Engineer: The target is a DUF4145 domain-containing protein from Microbacteriaceae: MKEGVASSDLPLEWYPRVGVAPTVDDVPVHIQRAAQEAYSSASVGNHMAAILMARTVIEASAKEKDILSGNLFTKINALKDASFIRPAIAEQAHEVRFAGNDMAHGDIDVAPDATDSEEILALMAEVLSEIFQGPARLERIRAKRNS

The starting antibody Fv, numbered sequentially along each chain, is: VH: QVQLQESGAELVRPGASVKLSCKASGYTFDDYLTNWVKQRPGQGLEWIGNINSENGDTNYNQKFKDKATLTVDKSSNTAYIQLSSPTSEDSAVYYCTRLDAQVYYWGQGTTLTVSA VL: DIQLTQSPALMSASPGEKVTMTCSASSSVNYVYWYQQKPRSSPKPWIYLTSKLVSGVPARFSGSGSGTSYSLTISSMEAEDAATYYCQQVRNYIPTFGGGTKLELK

Co-folded model of the target and the binder:
């Protein structure tokens, strides 16, 4: 499936692309697996599934921070209110939520393409960076300074 | 507007099982957990347990596992706590609470008095 | 179970005085809630998700903290602030409460 592999999650490069997912280091393993599934789906042209999985990743991230009640809309706002994400990142998470809702509810006048899934996965990556990866990096820096 | 209305004060004899209720109104259909909290006069707050109103799954504080039974009636949007074999140590105010992702809502409390 | 230790258990403050009370967790938590309770009343939600004031709570209140260390601060004590304050956490669906800080008007 050469055509599906090159389309959605690779940087602009001059040589042939293989479905390359960004690293999802410093993220709990169950969320890491869900994010990898989102990237894998996009890499084979399954853009609807990738977008739905990105929504699942956002919800799992909220639950990991003990935001356990309510719909995804209120969970994202609680992540913001608890200062796990800045308002700008909450907006990105809401775009992932909105895109996933469109996929789940069959509002598919136009099926998503590689650009759509690439953009949504980029928003998902920003959310994971804010919730997990940035804080983990900060802790490593502080631990080195205090050692 | 979220409201949790608890049943009225109860006076029971030791050993006479009692069931307290918490009727919820004014919130969405989403999954929620109803928590029960005990407070003896002049004392702090103790979490008893919670119940998922959607599927009935429960979690209990080990201290209360053999004392309290939590149930829910989805058709009436009501949660219950049943206290077995009450003693004077069970005399307290019992609160129901519910988390709306951001803020907990609290019922007004039900005073239970267990006296001989 | 995560244990919350509130300090001090009892304190007094004069009108206008800055008040700070603490809530320490036995292991890291993601946030805490604070409740105000006056005698013969139910606990009232006061601060949620560490730092957000419940609607109607005076701006002189603030909450802060992360990990295992959290605090509630009153920038300028008023008579109506005399109450017992409880912190709560809810890691892994299991809420626990601190023992409370009783704040009295001096």

Analyst: All structures here are computed, and changes in binding are judged from those predicted structures rather than measured in a laboratory.

Engineer: The first trial combines heavy D31→Q/L33→D/L99→P with light K52→Y. What happens?

Analyst: Predicted binding is much weaker, so the starting design remains the current lead. Originally, heavy D31 in CDR-H1 grazes target G70, heavy L33 has no stable contact, heavy L99 in CDR-H3 rests against target S69, and light K52 in CDR-L2 meets target D81. The variant has no reliable placement. Proline could distort CDR-H3, but no mutation is isolated.

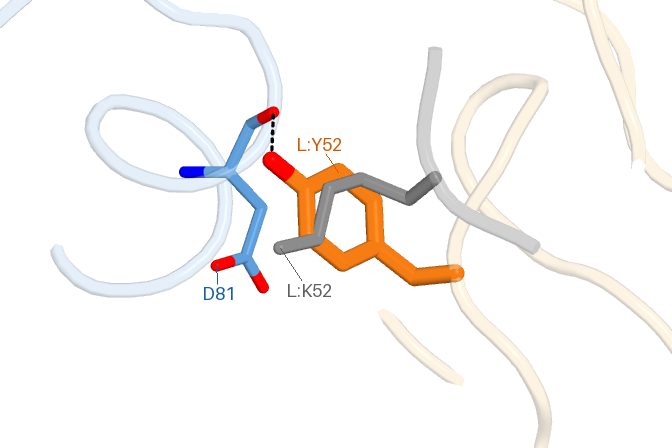
Light K52→Y near target D81, with the old side chain gray, the new one orange and target residues blue. Each close-up shows one of several predicted models, with close polar atoms joined by dashes; the discussion ignores those that don't recur across predictions.

Engineer: What about light K52→T/Y93→F?

Analyst: The pair is predicted to impair binding severely and is dropped. Threonine removes a positive charge beside target D81, while phenylalanine removes the hydroxyl from light Y93, which lies against target L68 from CDR-L3. Either might matter, but the new arrangement is too uncertain to tell.

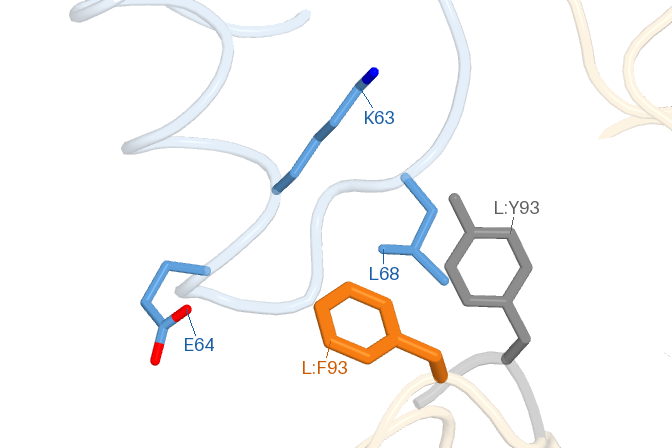
Light Y93→F with target K63, E64 and L68.

Engineer: Suppose CDR-L3 takes light V90→S/R91→Y/N92→S/Y93→W.

Analyst: The predicted effect is strongly negative, leaving the current lead unchanged. Light V90 brushes target D66 and L68, light R91 presses against D66, light N92 forms a backbone hydrogen bond with it, and light Y93 covers L68. Rewriting this stretch may disturb its fit around the aspartate, though no dependable new contacts emerge.

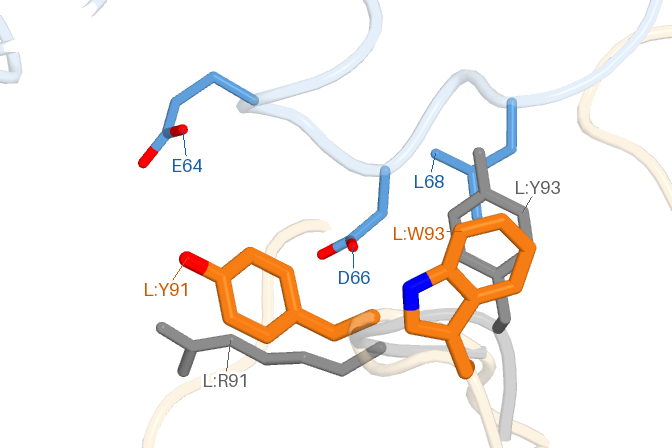
Light R91→Y/Y93→W, overlaid on the earlier design's pose, with target E64, D66 and L68.

Engineer: How does heavy L99→Y/A101→H with light V90→I/Y93→V fare?

Analyst: It is expected to be a far weaker binder and is set aside. Heavy A101 in CDR-H3 skims target I67, S69, T74 and A78, so rings there and at heavy 99 might crowd that surface. The light mutations also alter side chains beside target L68. Without a credible pose, crowding remains a guess.

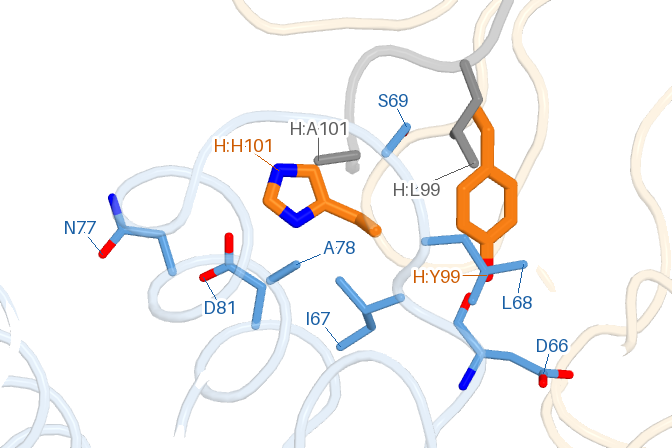
Heavy L99→Y/A101→H with target residues including I67, L68, S69 and A78.

Engineer: And heavy L33→I/L99→M with light Y48→H/Y93→F?

Analyst: Predicted binding is again much weaker, and nothing carries forward. Heavy L33 and the framework residue light Y48 have no consistent target contact, while the other replacements are conservative changes beside target S69 and L68. The variant's placement is unresolved, and the old contacts don't explain the loss.

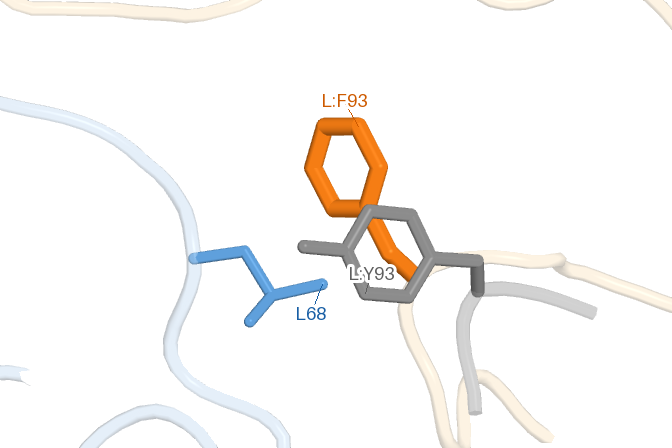
Light Y93→F beside target L68.

Engineer: What comes of heavy D31→W/L99→F/A101→V with light R91→K?

Analyst: These mutations are predicted to impair binding greatly and are discarded. The heavy replacements add hydrophobic bulk around target S69 and G70, a small, polar stretch that may not accommodate it. Lysine keeps the charge beside target D66 but lacks arginine's broad tip. No trustworthy pose separates these possibilities.

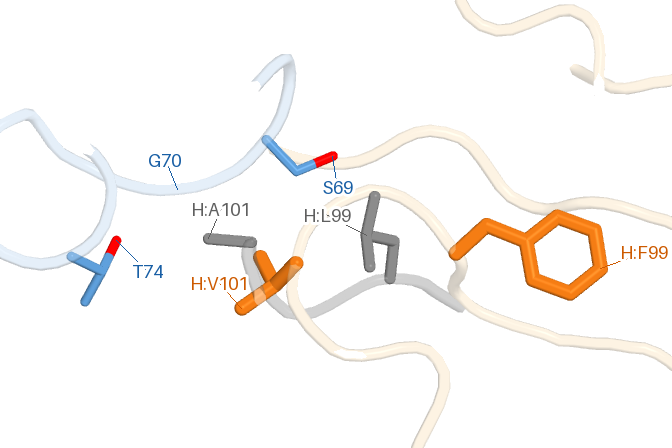
Heavy L99→F/A101→V, superimposed on the earlier design's pose, with target S69, G70 and T74.

Engineer: Take heavy L99→F with light R91→S.

Analyst: The predicted effect is large and negative, so the starting design stays. A rigid ring replaces the leucine against target S69, and a short, neutral side chain replaces the arginine against target D66. Poor fit or lost charge pairing could be responsible, but the complex is too poorly defined to say.

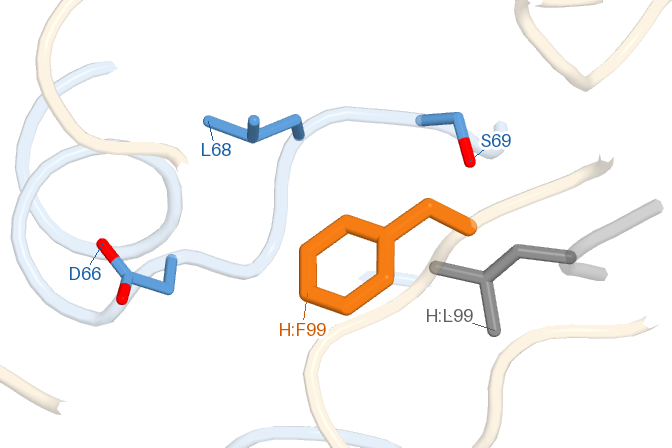
Heavy L99→F with target D66, L68 and S69.

Engineer: What does heavy Q102→N with light Y31→L do?

Analyst: Predicted binding is stronger, and this becomes the current lead. In CDR-H3, heavy Q102 lay against target A78 and hydrogen-bonded to D81, whereas the shorter asparagine only brushes target I67, T74 and A78. In CDR-L1, light Y31 gives up its hydrogen bond to the target D66 backbone, but leucine keeps touching D66 and adds F84. Light N30 shifts its packing from target F84 to D66. Leucine against an aromatic ring may outweigh the lost hydrogen bonds, though neither mutation is tried alone.

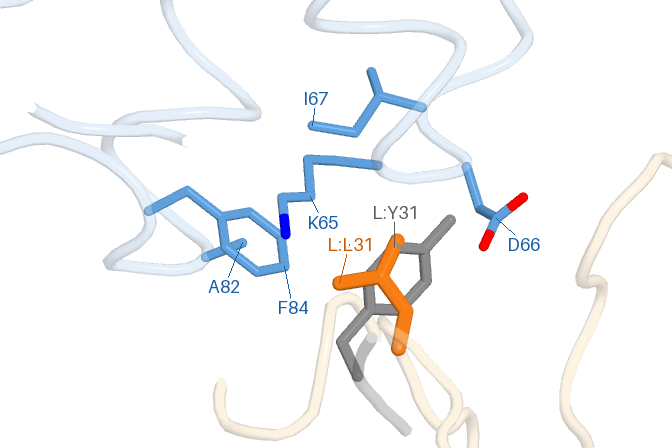
Light Y31→L with target K65, D66, I67, A82 and F84.

Engineer: On that design, what about heavy L99→M/A101→N with light K52→M/Y93→G?

Analyst: The set is predicted to improve binding and joins the current lead. Heavy 101 goes from grazing target S69 to forming a backbone hydrogen bond with it, which may steady the loop. The methionines preserve packing, heavy 99 on target S69 and light 52 on target D81. Light G93 only skims target L68, and light R91 loses its contact with target D66. So neither the charge at light 52 nor the ring at light 93 seems essential here. Heavy L99→M also appeared in a discarded combination, which suggests context matters.

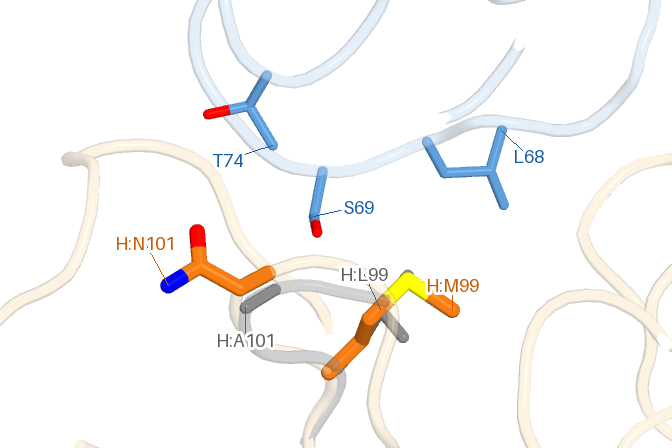
Heavy L99→M/A101→N with target L68, S69 and T74.

Engineer: How does heavy D30→Y/D57→E/M99→I turn out?

Analyst: It is expected to be a stronger binder and becomes the current lead. Heavy D30 in CDR-H1 has no stable contact by this stage, whereas tyrosine lies against target G70 and N71. Glycine's exposed backbone plausibly suits a flat ring. Neighboring heavy D31 now packs against target S69 and hydrogen-bonds to it and to the G70 backbone. Heavy I99 retains the S69 contact, and heavy 57 in CDR-H2 has no steady contact either way. The new CDR-H1 contacts are a likely explanation, though the mutations are not separated.

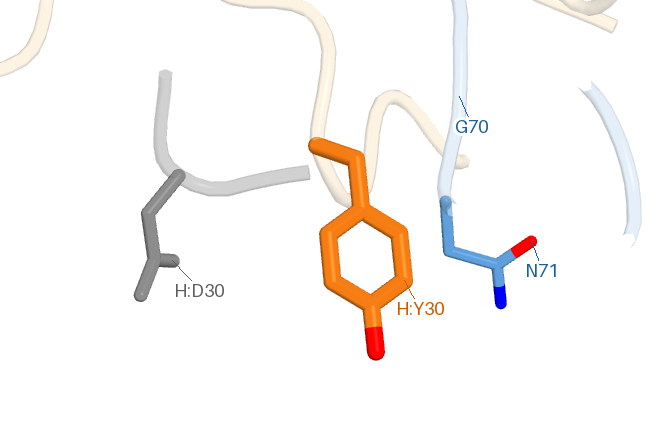
Heavy D30→Y with target G70 and N71, the old binder overlaid on the new pose.

Engineer: What happens with light L49→V/M52→W in CDR-L2?

Analyst: Predicted binding is far weaker, so both are dropped. Light L49 spans target A78 and A82 on a helix, while the shorter valine meets D81 and A82. Tryptophan keeps methionine's contact with target D81. Across the interface, heavy Y30 loses target G70 and N71, and heavy D31 loses its hydrogen bond to target S69. The altered fit at the helix may tilt the whole antibody.

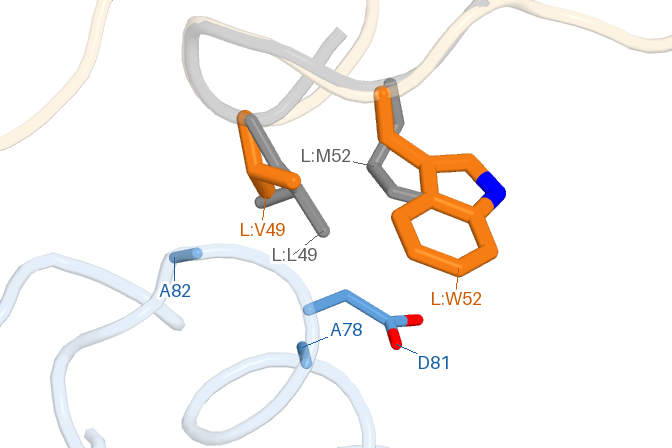
Light L49→V/M52→W with target A78, D81 and A82.

Engineer: And light N30→Y/L31→I/P95→L?

Analyst: The predicted effect is negative, and the current lead holds. Light N30 in CDR-L1 hydrogen-bonds to target D66 and the E64 backbone while packing against K65 and D66. Tyrosine touches target K65 and F84 but forms neither bond, which may explain the loss. Isoleucine at light 31 trades target D66 and F84 for I67, and light L49 loses target A82. Light 95 in CDR-L3 has no stable contact before or after.

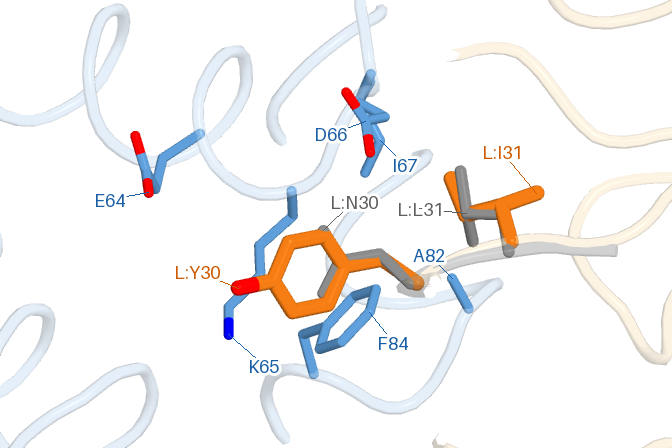
Light N30→Y/L31→I with target E64, K65, D66, I67, A82 and F84.

Engineer: Consider heavy Y30→S with light N30→W/R91→Q.

Analyst: This is predicted to impair binding sharply and is not kept. It removes the ring against target G70 and N71, the amide bonded to target E64 and D66, and the arginine that again touches D66 in the current lead. The variant cannot be placed reliably, so their shares are unknown.

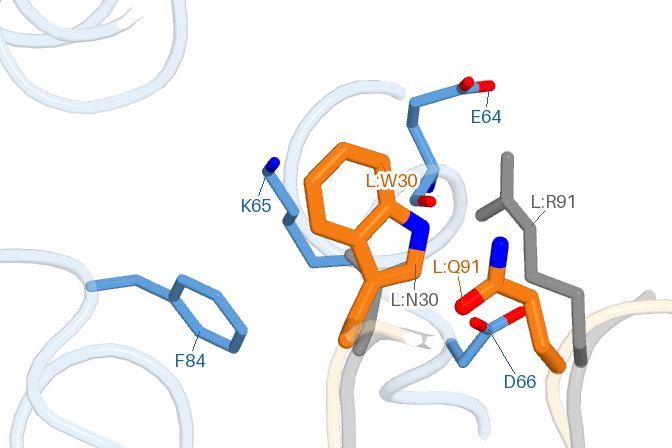
Light N30→W/R91→Q, laid over the earlier design's pose, with target E64, K65, D66 and F84.

Engineer: What about light N30→R/N92→A?

Analyst: It is expected to be a much weaker binder, so the current lead stands. Both asparagines hydrogen-bond with target D66, light N92 through a backbone bond that alanine need not abolish. Arginine might seem to suit an aspartate, but it could be too long here or repelled by target K65. No convincing pose settles that.

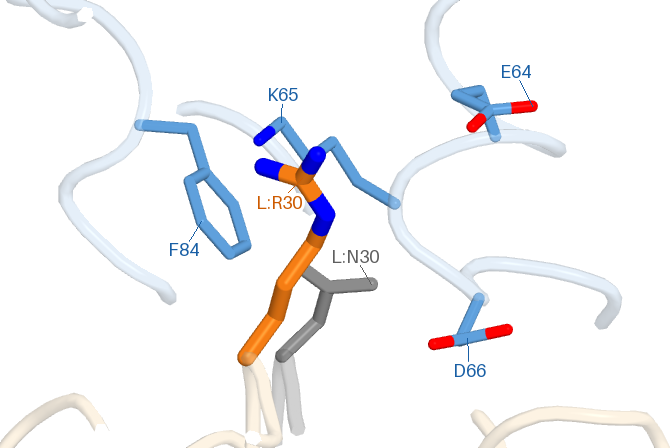
Light N30→R, placed on the earlier design's pose, with target E64, K65, D66 and F84.

Engineer: Which design is best overall?

Analyst: The one carrying heavy D30→Y/D57→E/L99→I/A101→N/Q102→N and light Y31→L/K52→M/Y93→G. Its predicted binding is far stronger than the start's, and its interface is confidently modelled.

Its sequence is: VH: QVQLQESGAELVRPGASVKLSCKASGYTFYDYLTNWVKQRPGQGLEWIGNINSENGETNYNQKFKDKATLTVDKSSNTAYIQLSSPTSEDSAVYYCTRIDNNVYYWGQGTTLTVSA VL: DIQLTQSPALMSASPGEKVTMTCSASSSVNLVYWYQQKPRSSPKPWIYLTSMLVSGVPARFSGSGSGTSYSLTISSMEAEDAATYYCQQVRNGIPTFGGGTKLELK

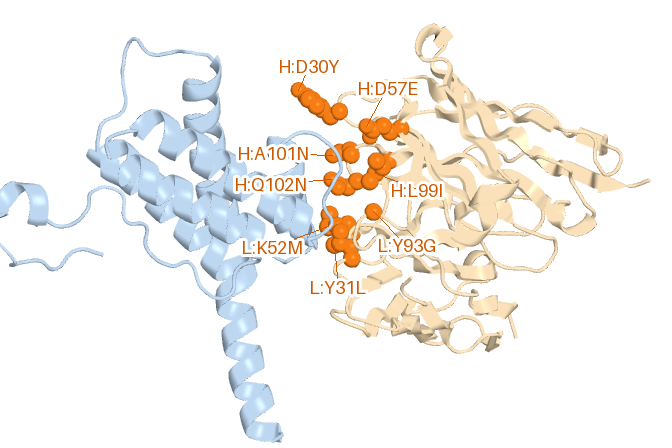
The final complex, with the target pale blue, the binder pale orange and side chains that differ from the start as orange spheres.

Engineer: What does this target want from a binder?

Analyst: The predictions favor polar contacts along the target loop from D66 to N71, with moderately sized hydrophobic side chains nearby. Target D66 is held by light N30, R91 and N92. Target S69 takes a hydrogen bond from heavy D31 and forms backbone bonds with heavy N101 and N102, while an aliphatic residue at heavy 99 packs against it. A tyrosine at heavy 30 covers target G70 and N71. On the light chain, L31 suits target D66 and F84, L49 suits A78 and A82, and M52 suits D81.

The predictions disfavor combinations that put bulk at light 30, replace light R91, shorten light L49, or place rings at heavy 99 or light 52. Every trial changes several residues together, so these are patterns rather than isolated effects.